Target, an archaeal DUF2098 family protein: MKVGDYAKYKNTGTIGKILDIKVEDDVTWALLDTYNLYYDITALEEAEPGEYRVVADKEKGLEEQLEELEKMKQTLEEVEKAISRITPSGT

Starting antibody Fv, with VH and VL each numbered sequentially: VH: EVQLQESGPSLVKPSQTLSLTCSVTGDSVTSSLSNWIRKFPGNKLEYMGYIRSSGKTIYNPSLKSRISITRDTSKNQYYLQLNSVTTEDTATYYCARYGYNTGMDYWGQGTTLTVSS VL: DVLMTQTPLSLPVSLGDQASISCRSSQSLLEMFFNNLFEWYLQKPGQSPKLLIYKVSNRFSGVPDRFSGSGSGTDFTLKISRVEAEDLGVYYCFQLLLSSGTFGAGTKLELK

Co-folded model of the target and the binder:
């Protein structure tokens, strides 16, 4: 995936155009224009331009951005719980 | 210009319910997140929670059994209710809006509420 | 729950000094990564808190360029290059991304 490609976030189905790509601690992050959020590129799949055109006409705001962030956080918490059952915590 | 103003009683007895109103002018109460914050004696700030345009509420876990945040969009107001108060709830209460990508950019002037017998 | 640890809690200065205030999160914001909803607020005596810095490093409208914010992950810093009298008060860090939102305990910037 490159800047200018269309991508879909698997967890929420959010479709966006990649505006920027950054690497931090061996993780590659892509900025999607839809909510102006960075996504782990491994959580993205390629999307068709036609899919993007449909969602680009939708109004986007703070509530929608926060809902997206909450889904990301919830997904990370679910992964941490699964890891904790394999390696039980002391509490 | 956006303005927020808190209103309500300045004194509440222990075990009663604290109720405050935030009146918003210059913008819709639904255009941003509507927040409640309090400052204790000794300058500690506590984020209490917020209500979204959708009506979804998010509360500080330490308060979730006692707090309710509601709104009336026709009056452009939102409300704080805190049940079963104690003297530890004595604080200055602020309403504030959280703007898109800017943080809490507008605050009310604050209202001091004392919980005392 | 997320804890925001501010240091120092009291920062005595002379006017014209540089000042540095630290805020540490108990959980890394890097899992949300470049999507940080992290701010700095100043409360002057007799006033409501005011937004200084949003999204880690962006100065809010009207904030002088002697204020700068930086950081990532768990570690965040507010710097004041030359303290002026109007800068005195209590500084708070804040995040909204984890839990319902959390303030730091505050740093009182005061004259020696």
């Amino acid at each position: 995936m490159k800047v200018g490609d269309y991508a879909k976030y698997k967890n929420t189905g959010t479709i966006g155009k990649i505006l920027d790509i950054k690497v931090e601690d061996d993780v590659t992050w892509a900025l999607l224009d839809t909510y102006n959020l960075y996504y782990d590129i491994t959580a993205l799949e390629e999307a068709e331009p036609g899919e993007y055109r449909v969602v680009a006409d939708k109004e986007k705001g703070l509530e929608e951005q926060l809902e997206e962030l909450e889904k990301m956080k919830q997904t990370l918490e679910e992964v941490e719980k699964a890891i904790s059952r394999i390696t039980p915590s002391g509490t | 210009e956006v303005q927020l103003q808190e209103s309500g009683p300045s004194l509440v007895k222990p075990s009663q319910t604290l109720s405050l109103t935030c009146s918003v002018t210059g913008d819709s109460v639904t255009s941003s997140l509507s927040n409640w914050i309090r400052k204790f004696p000794g300058n500690k700030l506590e984020y209490m929670g917020y209500i979204r345009s959708s009506g979804k509420t998010i509360y500080n876990p330490s308060l979730k059994s006692r707090i309710s945040i509601t709104r009336d969009t026709s009056k452009n107001q939102y409300y704080l209710q805190l049940n079963s108060v104690t003297t530890e709830d004595t604080a200055t209460y602020y309403c504030a809006r959280y703007g898109y990508n800017t943080g809490m950019d507008y605050w009310g002037q604050g209202t001091t509420l004392t919980v005392s017998s | 729950d997320v804890l925001m640890t501010q240091t120092p809690l009291s920062l005595p200065v002379s006017l014209g000094d540089q000042a540095s205030i630290s805020c540490r999160s108990s959980q890394s914001l890097l899992e949300m990564f470049f999507n940080n909803l992290f701010e700095w607020y100043l409360q002057k005596p007799g006033q409501s808190p005011k937004l200084l810095i949003y999204k880690v490093s962006n100065r809010f409208s009207g904030v002088p360029d002697r204020f700068s914010g930086s950081g990532s992950g768990t570690d965040f810093t507010l710097k004041i290059s030359r303290v002026e009298a109007e800068d005195l008060g209590v500084y708070y860090c804040f995040q909204l991304l984890l839990s319902s939102g959390t303030f730091g305990a505050g740093t009182k910037l005061e004259l020696k």

The site combined a helix, bearing leucines among the charged E63, E70 and K73, with strands carrying W29 and Y38. In the starting design, VH met the helix around L62 to E70, while the first VL loop reached both helix and strands. All structures and binding effects described here were calculated, and none was measured.

## Mutant 1: VL K55L/L97G

VL K55 grazed target N36, and VL L97 grazed target K73. Replacing both was predicted to strengthen binding. L55 still brushed N36 and G97 made no lasting contact, but the pose shifted: VL L30 settled against target W29 and Y38, VL F33 left W29, and VH L33 gained a backbone hydrogen bond to target E63. The benefit probably came from this reseating. Both edits entered the parent sequence.

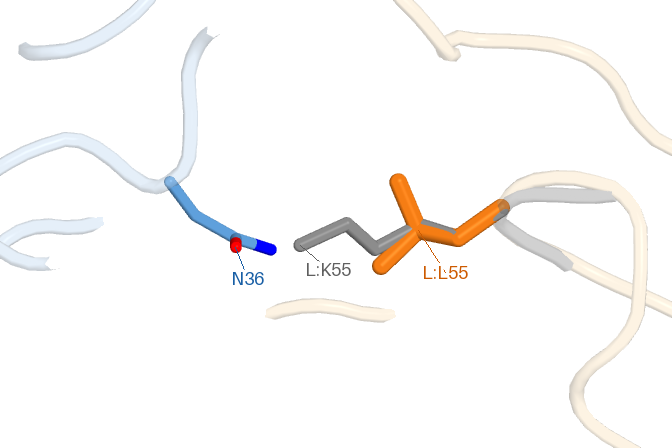
VL K55L near target N36, with the old binder superposed on the new pose (old side chain gray, new orange, target residues blue). These views use one predicted model apiece and draw its polar contacts as dashes; the discussion ignores those that don't recur across predictions.

## Mutant 2: VH Y100G, VL L98I

VH Y100 hydrogen-bonded to target E59, and VL L98 lay against target L69, E70 and K73. The calculation disfavored this pair, and the parent sequence stood. I98 kept the same partners, whereas G100 only brushed target L62. Loss of the tyrosine side chain was the likelier cause, although the edits were not separated.

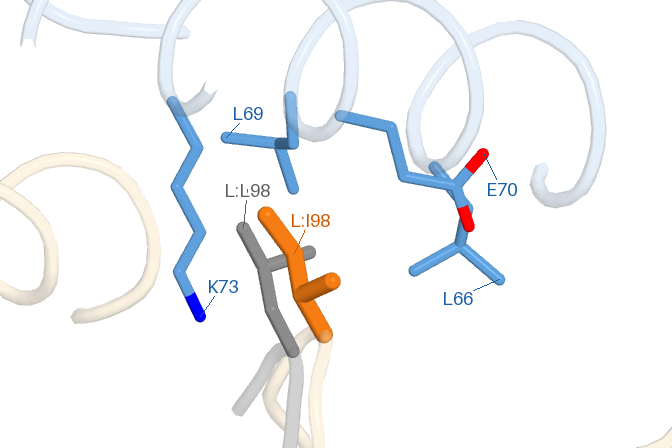
VL L98I beside target L66, L69, E70 and K73.

## Mutant 3: VH L33D, VL E31V

VH L33 contacted target L62 and bonded through its backbone to E63, while VL E31 sat near the like-charged target D25. The edits were expected to reduce affinity greatly and were discarded. No reliable pose emerged. An aspartate between a leucine and a glutamate could have been costly, but V31 may have contributed.

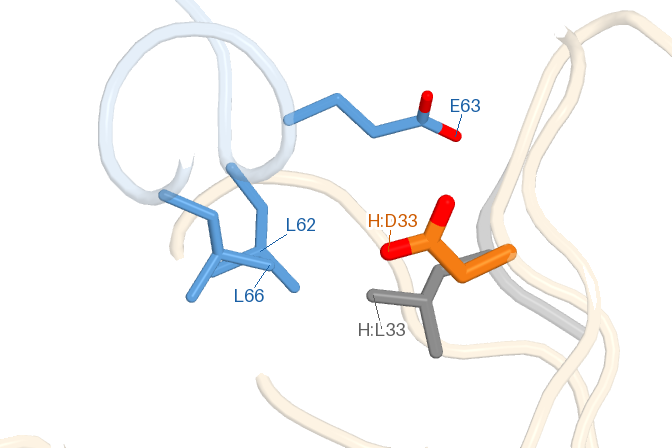
VH L33D near target L62, E63 and L66, superposed on the parent's pose.

## Mutant 4: VH K56R, VL N35S

VH K56 formed a salt bridge with target E70. VL N35 rested on target L37 and Y38 and hydrogen-bonded to the Y38 backbone. Predicted binding was essentially unchanged, so the parent sequence was retained. R56 preserved the bridge, while S35 merely grazed L37 and several VH contacts rearranged. Either positive residue apparently served, and the asparagine's bond seemed dispensable.

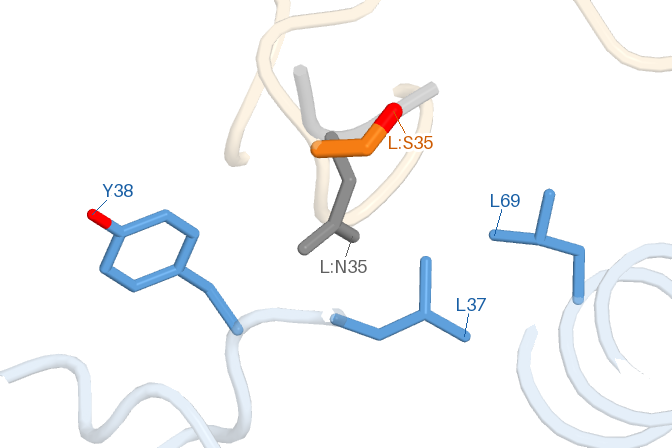
VL N35S beside target L37, Y38 and L69.

## Mutant 5: VL F33M/N35T

VL F33 leaned on target K73 and L76, and VL N35 held its contacts with target L37 and Y38. This mutant was expected to enhance affinity and became the parent sequence. M33 lightly touched target L37 and L69, T35 packed against L37, and VL E31 came against target D25. Threonine's methyl group may have suited the leucine, but these modest contacts did not clearly explain the gain.

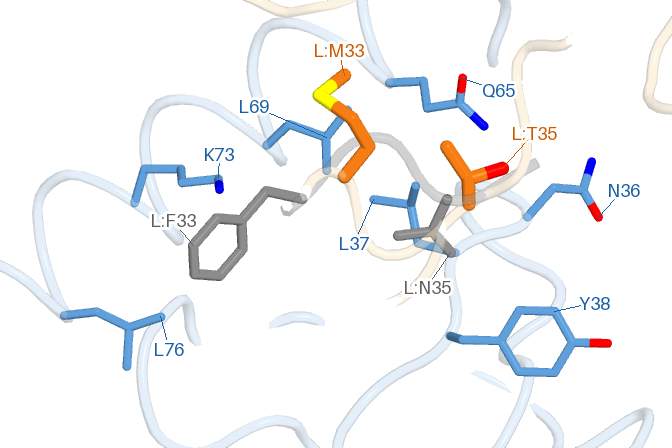
VL F33M/N35T among target L37, Y38, L69, K73 and L76.

## Mutant 6: VH M104L, VL L55K

Neither VH M104 nor VL L55 touched the target consistently. The pair was strongly disfavored by the calculation and was not kept. The model could not place the antibody with confidence, a result that the contacts did not explain.

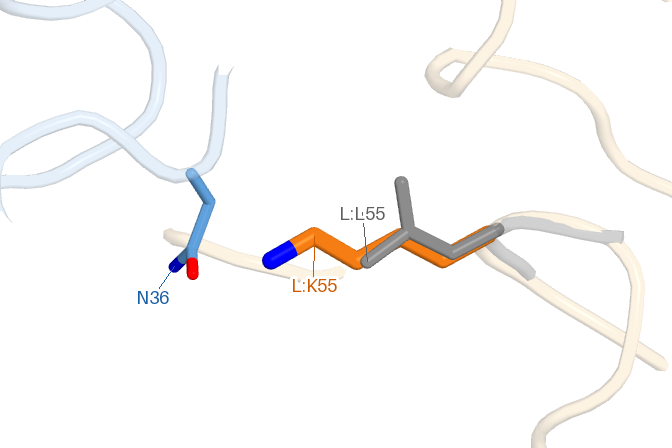
VL L55K near target N36, superposed on the parent's pose.

## Mutant 7: VH N101V, VL F34I

VH N101 skimmed target K60 to L62. VL F34 nestled among target W29, L69 and M72, sharing a backbone hydrogen bond with Y38. Binding was predicted to weaken sharply, leaving the parent sequence in place. No dependable pose was found. A branched isoleucine perhaps could not fill the ring's space between strand and helix, though V101 was also a suspect.

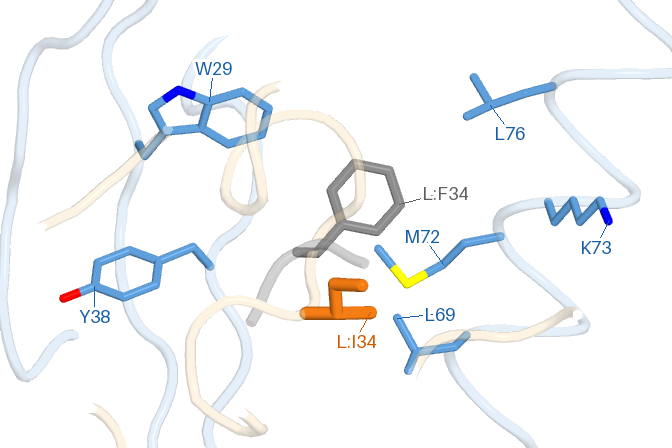
VL F34I among target W29, Y38, L69 and M72.

## Mutant 8: VH R52Y, VL E31H

VH R52 lay across target E63 and L66 and formed a salt bridge with E70; VL E31 adjoined target D25. A large reduction in affinity was expected, and the mutant was set aside. Its pose was uncertain. Tyrosine could not supply a positive charge to this acidic stretch, a plausible cost alongside any effect of H31.

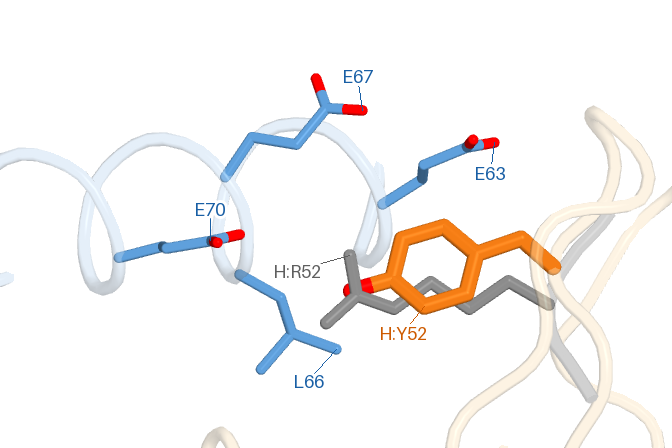
VH R52Y facing target E63, L66, E67 and E70.

## Mutant 9: VH Y50Q/S54D, VL F34L

VH Y50 packed against target L66, VH S54 brushed target E63, and VL F34 bridged target W29, L69 and M72. The calculation strongly disfavored these edits, and none was retained. Without a trustworthy pose, two explanations remained open: the loss of two aromatic rings, and an added negative charge beside E63.

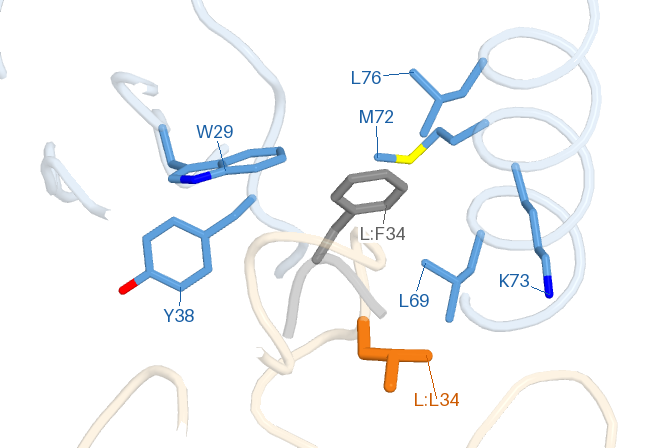
VL F34L among target W29, Y38, L69 and M72.

## Mutant 10: VH L33F, VL F34L/L37S

VH L33 and VL L37 both contacted target L62, while VL F34 sat against target W29, L69 and M72. The mutant was predicted to weaken binding severely and was dropped. It yielded no convincing complex. A bulkier residue on one side of L62 and a small polar one on the other may have spoiled the fit, as may the missing ring at VL 34.

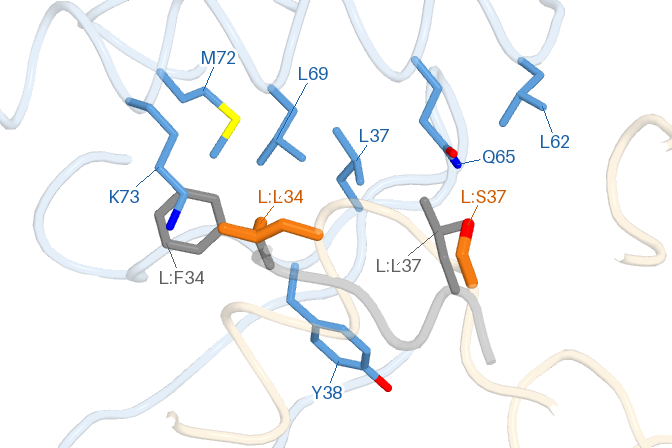
VL F34L/L37S near target Y38, L62, L69 and M72.

## Mutant 11: VH R52M, VL S28P/N36R

VH R52 paired with target E70. VL S28 grazed target E24 and D25, and VL N36 grazed target K22. These edits were expected to reduce affinity markedly, so the parent sequence stayed. The pose was unresolved. Methionine, like tyrosine earlier, lacked the charge for the salt bridge, although proline could also have distorted the VL loop.

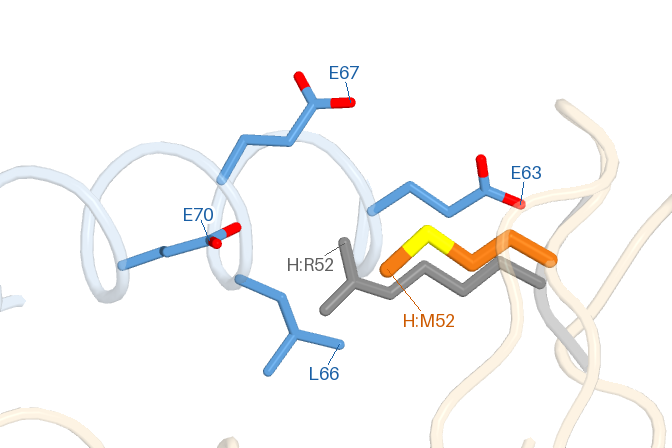
VH R52M facing target E63, L66, E67 and E70.

## Mutant 12: VH Y50L, VL L30E/L37N

VH Y50 touched target L66, VL L30 covered target E24, W29 and Y38, and VL L37 met target L62. Predicted binding fell steeply, and the edits were rejected. No pose was credible. Two leucines on largely nonpolar surfaces had become polar, and E30 may additionally have been repelled by E24.

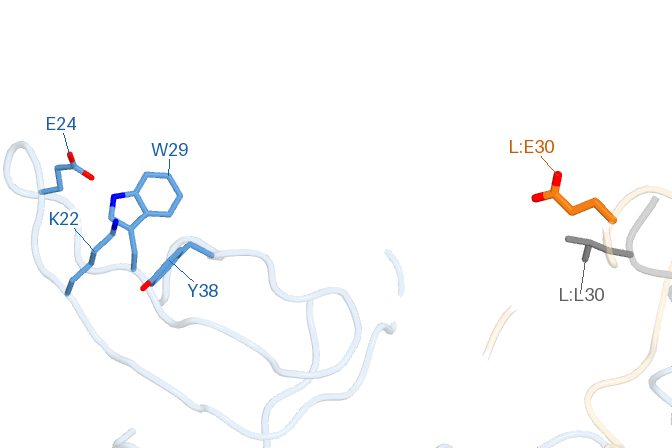
VL L30E near target K22, E24, W29 and Y38.

## Mutant 13: VL L30F/L37F

VL L30 lay on target E24, W29 and Y38, and VL L37 on target L62. The double phenylalanine mutant was disfavored by the calculation and not carried forward. F30 additionally reached target K22, and F37 reached Q65 and L69, while VL E31 lost its packing against D25. Broader contact did not help, perhaps because the rings crowded the loop.

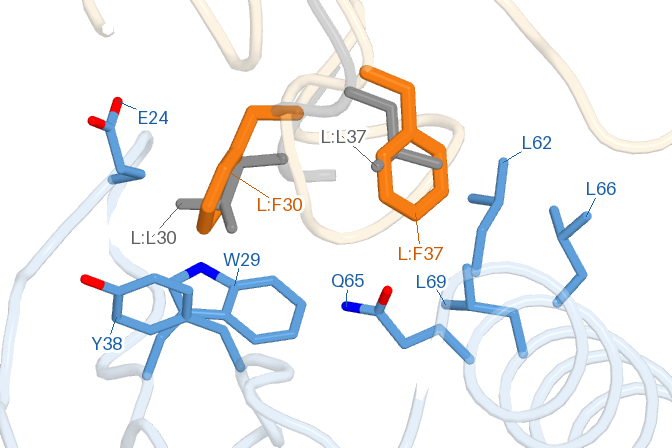
VL L30F/L37F near target W29, Y38, L62, Q65 and L69.

## Mutant 14: VH Y100H, VL N36D/L98P

VH Y100 hydrogen-bonded to target E59 and the K60 backbone, VL N36 brushed target K22, and VL L98 spanned target L69, E70 and K73. The combination was predicted to weaken binding greatly and was discarded. In a shifted pose, H100 had no stable partner, D36 skimmed target Y35 and N36, and P98 retained only L69. VL L30 also left target E24 and W29. Losses on both helix and strands probably outweighed the new contacts from VL L96 and S99.

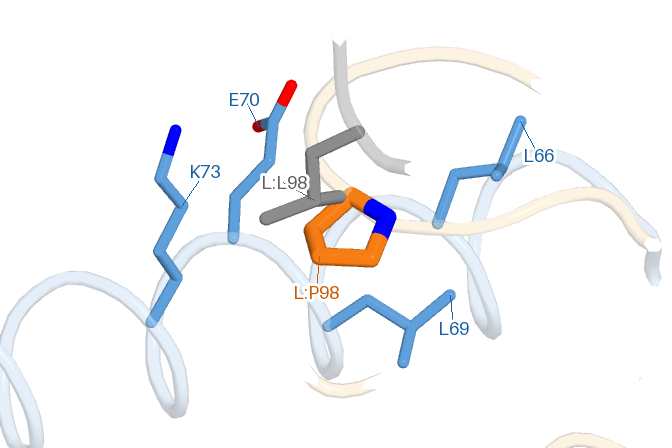
VL L98P beside target L66, L69, E70 and K73.

## Mutant 15: VH L33E/Y100N, VL E31I

VH L33 engaged target L62 and E63, VH Y100 engaged target E59 and K60, and VL E31 bordered target D25. Affinity was expected to drop sharply, and the parent sequence was kept. The complex could not be modelled reliably. An acid near E63 and a shorter residue at VH 100 were plausible causes, but so was the loss of E31.

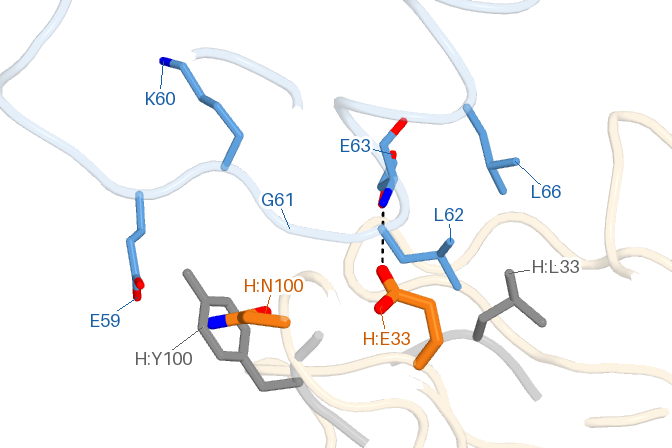
VH L33E/Y100N near target E59, K60, L62 and E63.

## Mutant 16: VH M104L, VL E31D/L55K

VH M104 and VL L55 had no persistent target contacts, while VL E31 pressed against the like-charged target D25. The calculation favored this mutant, which became the parent sequence. Neither L104 nor D31 made steady contact, and K55 grazed target N36. The pose shifted, however: VH R52 gained a salt bridge to target E63, VH S54 a hydrogen bond to E63, and VH Y100 one to the target T34 backbone. VH Y50 left target L66.

Only E31D distinguished this mutant from mutant 6, so it made the difference in that background. The shorter acid may have eased repulsion from D25 and let the loop resettle.

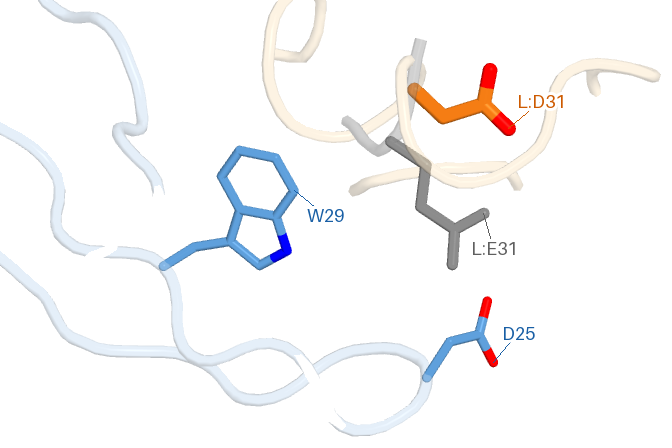
VL E31D near target D25 and W29.

## Mutant 17: VH S54G/Y100M, VL L29S

VH S54 hydrogen-bonded to target E63. VH Y100 bonded to the target T34 backbone and lay along K60, G61, L62 and Q65, while VL L29 contacted target V27. The edits were predicted to weaken binding substantially and were not adopted. The pose moved, G54 lost its contact, M100 kept only G61, and S29 merely brushed target W29. Removing two hydrogen-bonding hydroxyls and a nonpolar contact together probably loosened the interface.

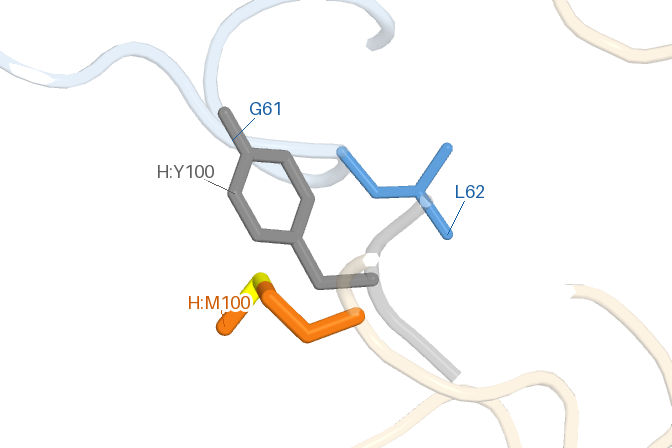
VH Y100M near target G61 and L62, with the old binder superposed on the new pose.

## The resulting design

Mutant 16 was the best overall, strongly favored over the start by the calculation, with moderate confidence in its interface. It carried VH M104L and VL E31D/F33M/N35T/L97G, with VL 55 restored to lysine.

Final sequence: VH: EVQLQESGPSLVKPSQTLSLTCSVTGDSVTSSLSNWIRKFPGNKLEYMGYIRSSGKTIYNPSLKSRISITRDTSKNQYYLQLNSVTTEDTATYYCARYGYNTGLDYWGQGTTLTVSS VL: DVLMTQTPLSLPVSLGDQASISCRSSQSLLDMMFTNLFEWYLQKPGQSPKLLIYKVSNRFSGVPDRFSGSGSGTDFTLKISRVEAEDLGVYYCFQLGLSSGTFGAGTKLELK

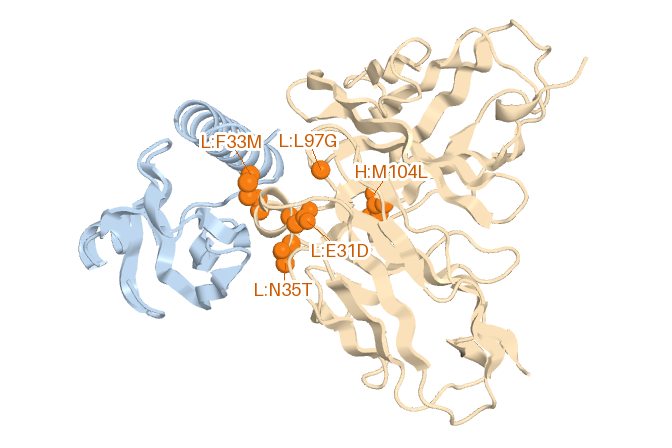
The final complex, with the target pale blue, the binder pale orange and side chains differing from the start as orange spheres.

The predictions favored positive residues at VH 52 and 56 facing the target's acidic helix, with serines at VH 53 and 54 bonding to E63. They favored VH L33 and Y98 against target L62, and a tyrosine at VH 100 for both packing and hydrogen bonding. From VL, they favored nonpolar coverage: M32 and M33 on target W29, T35 on Y38, and L30, M33, F34 and L98 along the helix from L69 to L76. A short acid was preferred at VL 31.

Disfavored mutants included those placing acids near target E63 or E24, removing the charge of VH R52, replacing VH Y100 or VL F34, or making VL L30 and L37 polar or bulkier. Because edits always came in groups, these cautions remained inferences about the individual positions.